# Minibinder substitutions against a Clostridiaceae LytTr DNA-binding domain protein

Target, a LytTr DNA-binding domain protein from Clostridiaceae: MNIIINKIKEKLEENVVFNIYEITPFLESIINSLRNDLGSSYLIATDLHSNNKVKLFYYDIYYLEYLNRSVFIYTEKNVYEIKEPLYRLEKQLPSFFARCSKSMIVNTRRIKEFSSSLNGNIIARLLNEEKIVISRRYVKAIKNVLESIN

Starting minibinder, 67 residues: MDEYEEEFISSFSEEVISAAIRLVRKIAKENGEEDYGSIRFRRRLFVILYAYKDRNDPSLARLLEQQ

Modelled complex:
């Protein structure tokens, strides 16, 4: 089986093509993982800089926070707003998103490293050097998500 | 920090900014966050001021009344 990787210029034109005789159990696992990541690839959110509705892709999201009766979505550099409760978003988002406190959901693919605190909380350093706290009650759930991805 | 967000924050009076900073610190303390990064602090500050101005959220207004 040959693997061909073509680098393209436009991110929105990215695709995966399987040229296969049959779907083996191994390939089915890969295909299902891709479907889980690509099923609903974005949220519709309000860009706080422009006040425009925009497509906000899952892979750009660092974390979500419930604050002041609304949910705010944070990317590397920008902040967005969505009018949906966290519990509904938690069900909608891909499996690599995990609740990290009663008010926050984190994209575990954007975590660079973890460190412990004396109170059983975990400090997660994100790829943009931002630090968030994983509350003690949610530590086990985060570990389960990280194990299931790998 | 984004230049737009800094300009937005600086458009408020010192009284409002001071109250917003107090609210951010209160939220951080309640969540067990010992100032784990200036980025997160400033993002919350922006969001709190945004909600105050653009969404008429009462959280900050109540702190201003207590002064």

The target site spans strands and loops, with a hydrophobic patch (Leu48, Leu67, Phe72, Tyr74, Val79) and several glutamates (Glu65, Glu81, Glu130). The binder meets it mainly through helix 3. All structures and outcomes here are computed predictions, not measurements. Each variant is built on the running best, initially the starting design, and its substitutions are carried forward only if predicted binding improves.

## Tyr50 to Ser

For Tyr50 to Ser, in binder helix 3, the predicted consequence is a loss in binding. Tyrosine rests against target Leu48 and hydrogen-bonds to target Asn51. Serine keeps no lasting contact, probably because it is too short.

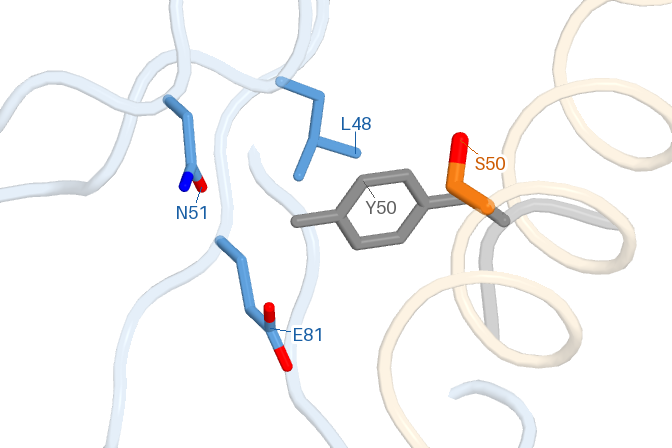
Tyr50 to Ser, with the old side chain gray, the new one orange, and target Leu48, Asn51 and Glu81 blue. Each close-up shows one of several predicted models, with close polar atoms joined by dashes; the text counts only contacts that most of the models share.

## Glu5 to Gln and Tyr50 to Leu

Glu5 to Gln with Tyr50 to Leu weakens modelled binding. In helix 1, glutamine gives up the glutamate's hydrogen bond to target His49. Leucine still meets target Leu48 but cannot bond to target Asn51. The effect of the glutamine is not isolated.

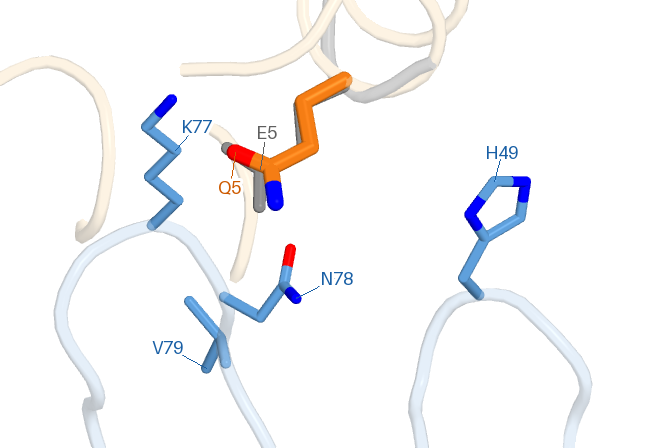
Glu5 to Gln, with target His49, Lys77, Asn78 and Val79.

## Tyr50 to Leu

With Tyr50 to Leu alone, the modelled variant appears a far weaker binder. Contact with target Leu48 survives without the bond to Asn51, suggesting that aliphatic bulk is insufficient here. The contacts do not explain why this loss exceeds the previous two.

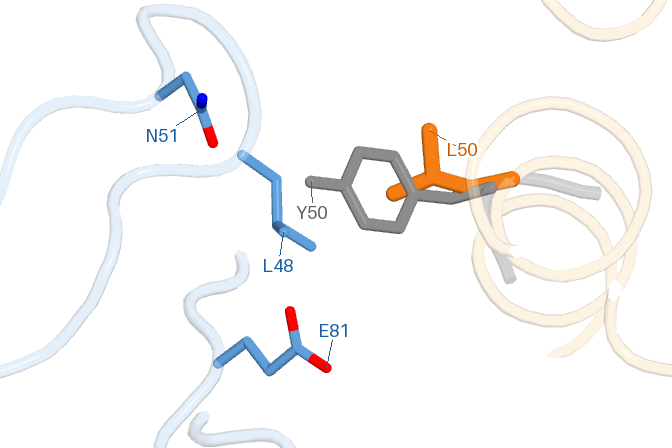
Tyr50 to Leu, with target Leu48, Asn51 and Glu81.

## Tyr4 to Phe and Arg40 to Val

Tyr4 to Phe with Arg40 to Val greatly weakens predicted binding. Phenylalanine preserves the packing against target His49. In helix 3, valine touches target Tyr63 but loses the arginine's hydrogen bond to it and the salt bridge to target Glu65. That seems the likelier cause, though it is not isolated.

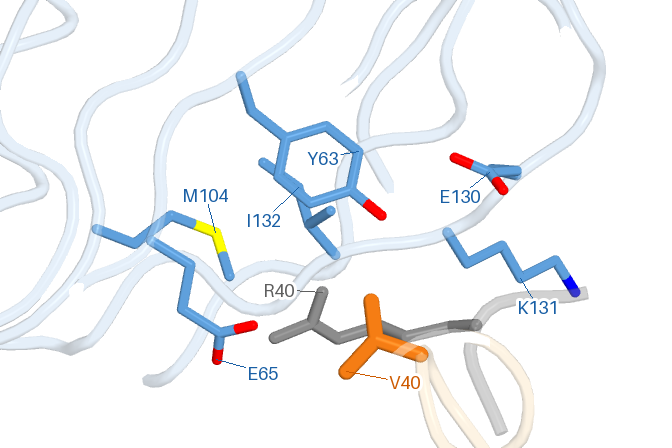
Arg40 to Val, with target Tyr63, Glu65, Met104 and Glu130.

## Arg43 to Trp and Asp57 to Thr

Relative to the running best, Arg43 to Trp with Asp57 to Thr is predicted to strongly disfavor the complex. From helix 3, Arg43 lies against target Tyr74, hydrogen-bonds to the target backbone at Thr75 and Asn78, and pairs with target Glu130. Tryptophan offers only packing in exchange. Binder loop residue 57 touches target Asn68 either way.

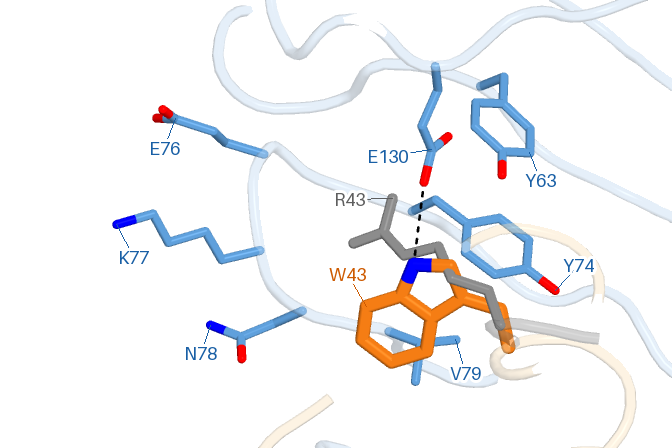
Arg43 to Trp, with target Tyr74, Asn78, Val79 and Glu130.

## Asn31 to Leu and Arg43 to Leu

According to the model, Asn31 to Leu with Arg43 to Leu sharply decreases binding. Asn31, in helix 2, only grazes target Ser103 and Val133, so losing the arginine's polar network is the more plausible cause. The variant cannot be placed reliably on the target, leaving its contacts unknown.

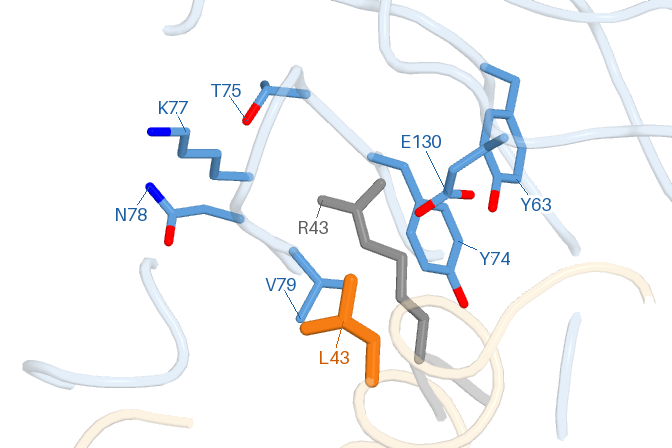
Arg43 to Leu, with target Tyr74, Thr75, Asn78 and Glu130.

## Arg43 to Ala

Arg43 to Ala brings a large loss in predicted binding. Again no reliable arrangement of the complex emerges. Removing this side chain is enough by itself, which suggests that its salt bridge and hydrogen bonds anchor the binder.

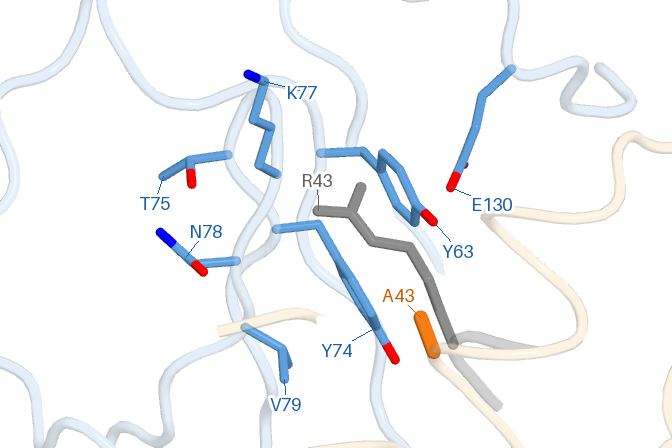
Arg43 to Ala, with target Tyr74, Thr75, Asn78 and Glu130.

## Ala51 to Ile and Arg55 to Met

Ala51 to Ile with Arg55 to Met, both in helix 3, leaves modelled binding about as it is. Isoleucine adds packing against target Leu67, Asn68 and Phe72. Methionine drops a salt bridge to target Glu81, but also removes a positive charge near target Lys83. These effects may cancel, or each may be small.

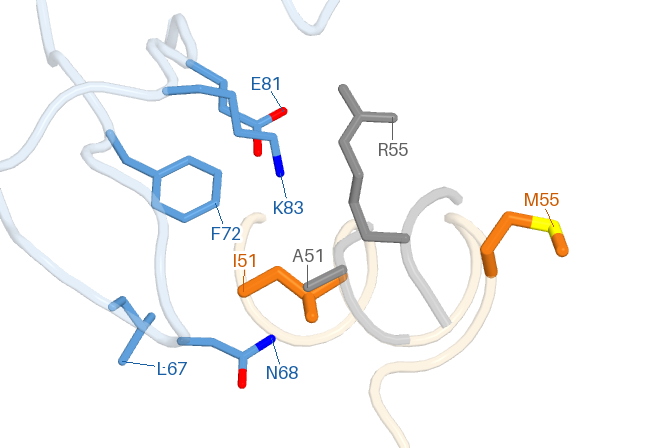
Ala51 to Ile and Arg55 to Met, with target Leu67, Asn68, Phe72, Glu81 and Lys83.

## Ala51 to Ser

The Ala51 to Ser variant, modelled on the target, seems no different as a binder. Alanine scarcely reaches target Asn68, whereas serine hydrogen-bonds to it. That bond may only repay the cost of displacing water.

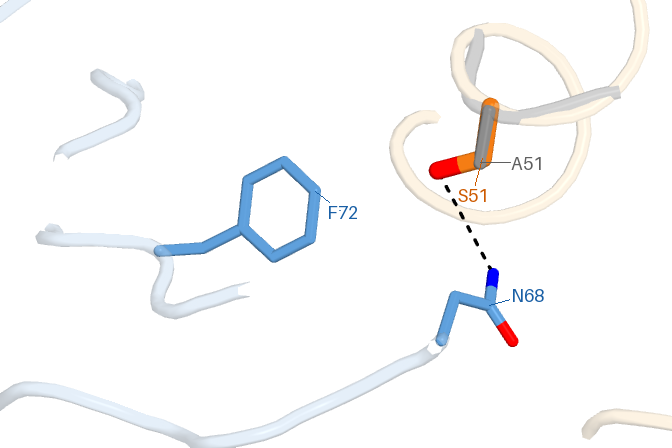
Ala51 to Ser, with target Asn68 and Phe72.

## Tyr4 to Ala

Tyr4 to Ala weakens predicted binding. Without the ring, this helix 1 position hardly meets target His49. Hydrogen bonds from binder Asp2 to that histidine and from binder Tyr50 to target Asn51 also disappear, so the ring may steady this edge of the interface.

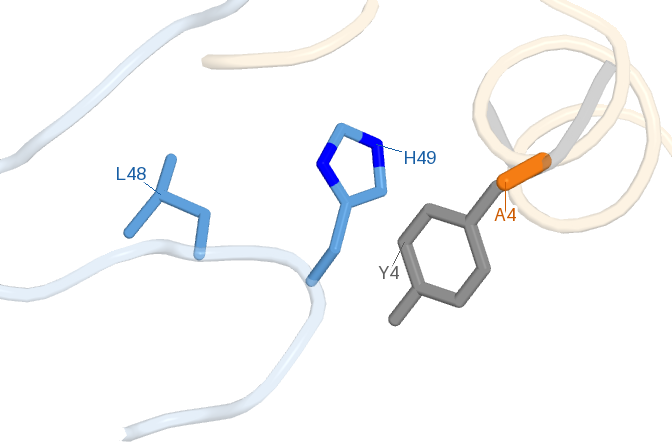
Tyr4 to Ala, with target Leu48 and His49.

## Gly32 to Ala and Ala51 to Gly

Relative to the running best, Gly32 to Ala with Ala51 to Gly seems to leave predicted complex formation unaffected. Binder loop residue 32 only brushes target Asn121 and Val133, before and after. Glycine at 51 gives up a marginal contact with target Asn68, so there is probably little to lose.

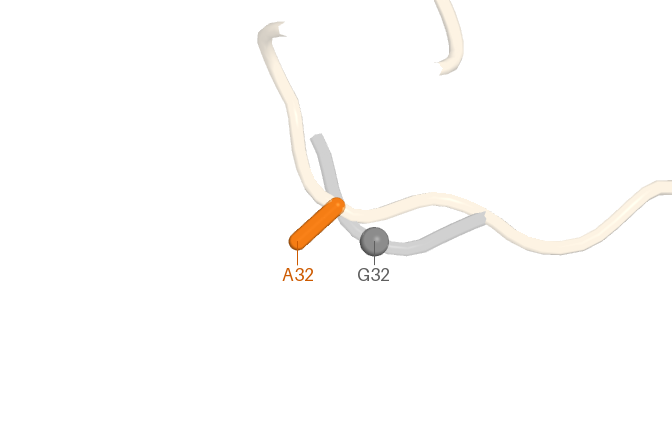
Gly32 to Ala, with no target residue near enough to be drawn.

## Arg43 to Thr

According to the structural model, Arg43 to Thr greatly decreases binding. Threonine retains only the contact with target Tyr74. The binder shifts, and its Arg55 loses the salt bridge to target Glu81. As with tryptophan, packing apparently cannot replace arginine's charge and hydrogen bonds.

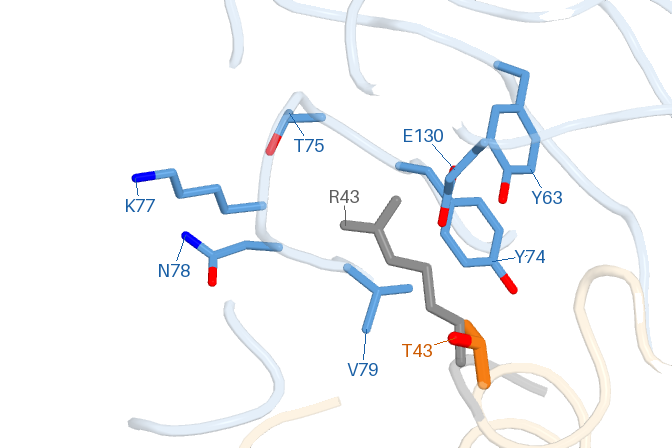
Arg43 to Thr, with target Tyr74, Thr75, Asn78 and Glu130.

## Gly32 to Lys and Ile48 to Trp

For Gly32 to Lys with Ile48 to Trp, the computed consequence is a loss in binding. Lysine brings a positive charge near target Arg136. In helix 3, tryptophan presses against target Leu67 and Asn68, which isoleucine only skims. Charge repulsion, an awkward fit for the large ring, or both could account for the loss.

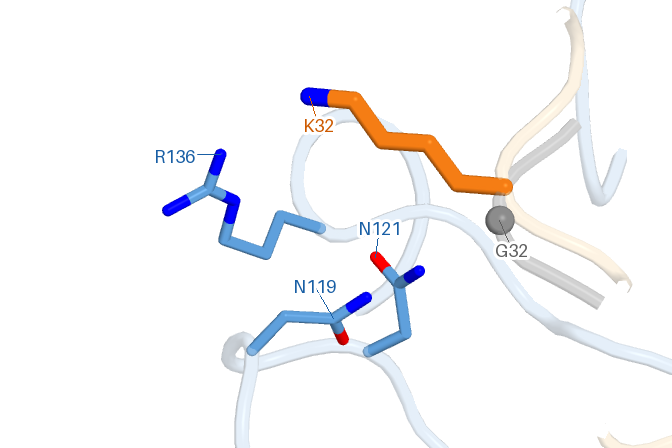
Gly32 to Lys, with target Asn119, Asn121 and Arg136.

## Tyr36 to Asp and Ile48 to Val

Tyr36 to Asp with Ile48 to Val in the binder leaves predicted binding much as it is. The loop tyrosine has only a faint contact with target Lys131, which aspartate gives up. Valine, like isoleucine, just reaches target Leu67 and Asn68. Both original side chains appear peripheral to the interface.

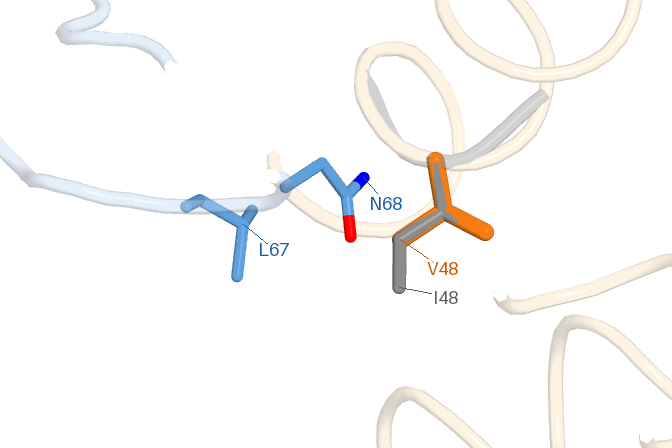
Ile48 to Val, with target Leu67 and Asn68.

## Asp2 to Leu and Ala51 to Tyr

The variant carrying Asp2 to Leu and Ala51 to Tyr, modelled with the target, seems a weaker binder. Near the binder's N terminus, leucine loses the aspartate's hydrogen bond and packing with target His49. Tyrosine hydrogen-bonds to target Ser70 and Glu81 and lies against target Phe72, while binder Arg40 loses its bond to target Tyr63. The new contacts apparently do not offset the costs, though neither substitution can be blamed alone.

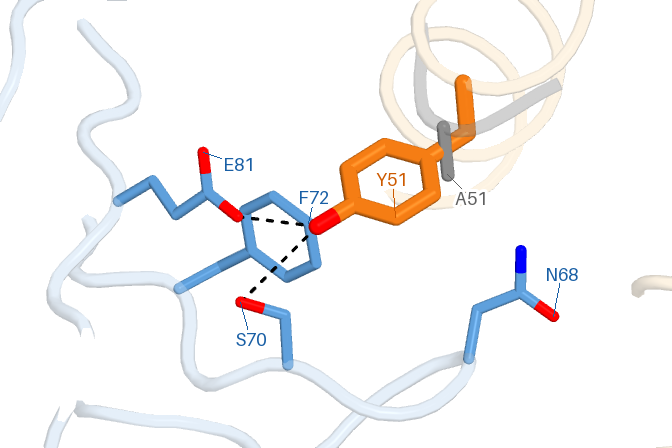
Ala51 to Tyr, with target Asn68, Ser70, Phe72 and Glu81.

## Phe46 to Trp

Phe46 to Trp weakens predicted binding. From helix 3, either ring rests on target Leu48, so the extra bulk finds no new partner. The hydrogen bonds from binder Asp2 to target His49 and from binder Tyr50 to target Asn51 are lost, perhaps because the wider ring disturbs the fit along this stretch of the target.

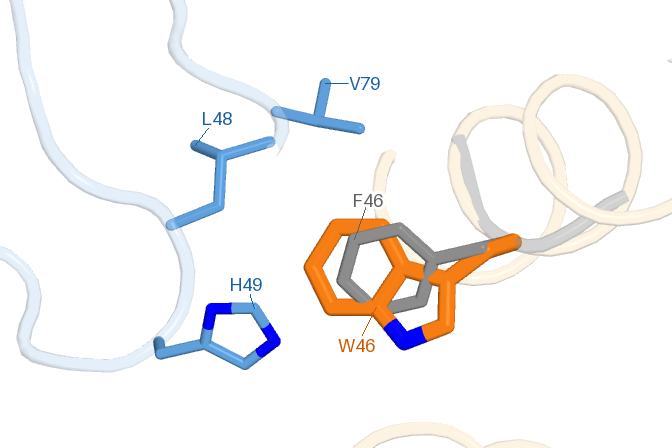
Phe46 to Trp, with target Leu48, His49 and Val79.

## Asn31 to Arg and Phe46 to Tyr

Relative to the running best, Asn31 to Arg with Phe46 to Tyr is predicted to favor complex formation. Where asparagine hardly reaches the target from helix 2, the longer arginine forms a salt bridge with target Glu65 and hydrogen-bonds to target Ser103 and the backbone of target Tyr66. Tyrosine at 46 keeps the contact with target Leu48 and adds one with target Val79. These gains plausibly outweigh the lost hydrogen bonds from binder Asp2 to target His49 and from binder Arg40 to target Tyr63. Each substitution's share is unknown, and both are carried forward in the new running best.

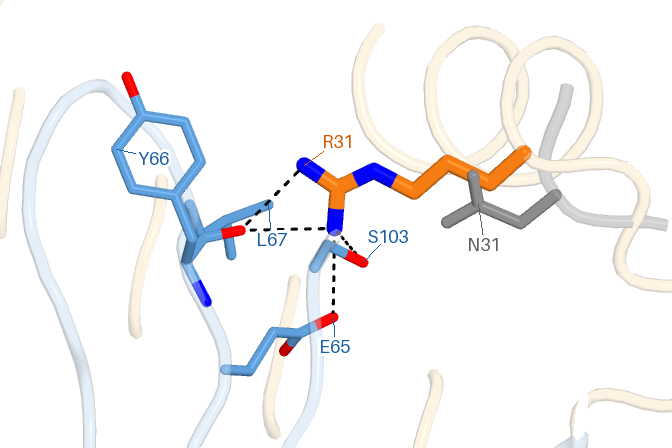
Asn31 to Arg, with target Glu65, Tyr66, Leu67 and Ser103.

## Tyr50 to Trp

According to the structural model, Tyr50 to Trp increases binding to the target. Tryptophan trades the hydrogen bond to target Asn51 for one to the backbone of target Leu48, and extends the packing from that leucine to target Phe72 and Glu81. A broad ring with a hydrogen-bond donor seems to suit this spot, which also fits the losses with serine and leucine. The substitution is carried forward.

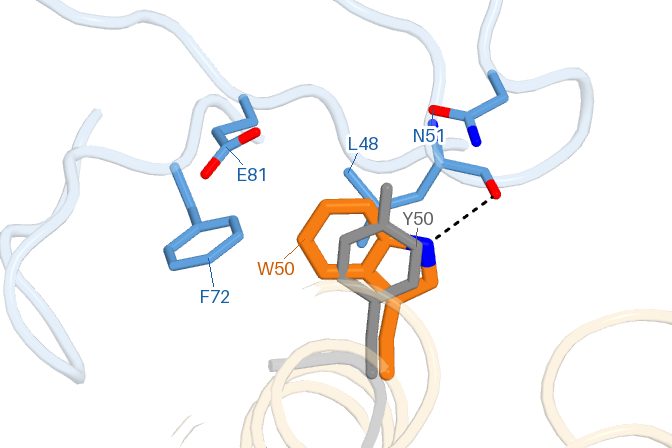
Tyr50 to Trp, with target Leu48, Asn51, Phe72 and Glu81.

## Asn31 to Arg, Phe46 to Tyr and Tyr50 to Trp together

The best design overall carries these three substitutions. It is predicted to bind better than the starting design, and its interface is modelled with confidence.

Final minibinder: MDEYEEEFISSFSEEVISAAIRLVRKIAKERGEEDYGSIRFRRRLYVILWAYKDRNDPSLARLLEQQ

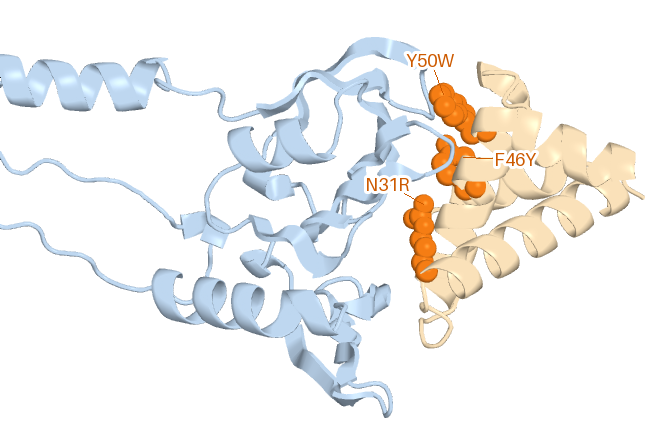
The final complex, with the target pale blue, the binder pale orange, and the substituted side chains Arg31, Tyr46 and Trp50 as orange spheres.

The predictions favor a binder that covers the target's hydrophobic patch and reaches the surrounding glutamates with arginines. Binder Arg43 has the clearest support, linking target Glu130 to the target backbone at Thr75 and Asn78. Binder Arg31 and Arg40 both pair with target Glu65, although neither is tested alone. On the patch, the favored binder residues are tryptophan at 50 and a single aromatic ring at 46, beside the unvaried Val47. Binder position 4 appears to need a ring against target His49.

The predictions argue against replacing binder Arg43 with an uncharged side chain, whether small or bulky, and against serine or leucine at 50, tryptophan at 46 and alanine at 4. Paired substitutions also cast doubt on valine at 40, lysine at 32 and tryptophan at 48. Binder position 51 tolerates small and medium side chains, but extra contacts there bring no predicted gain in the variants tried.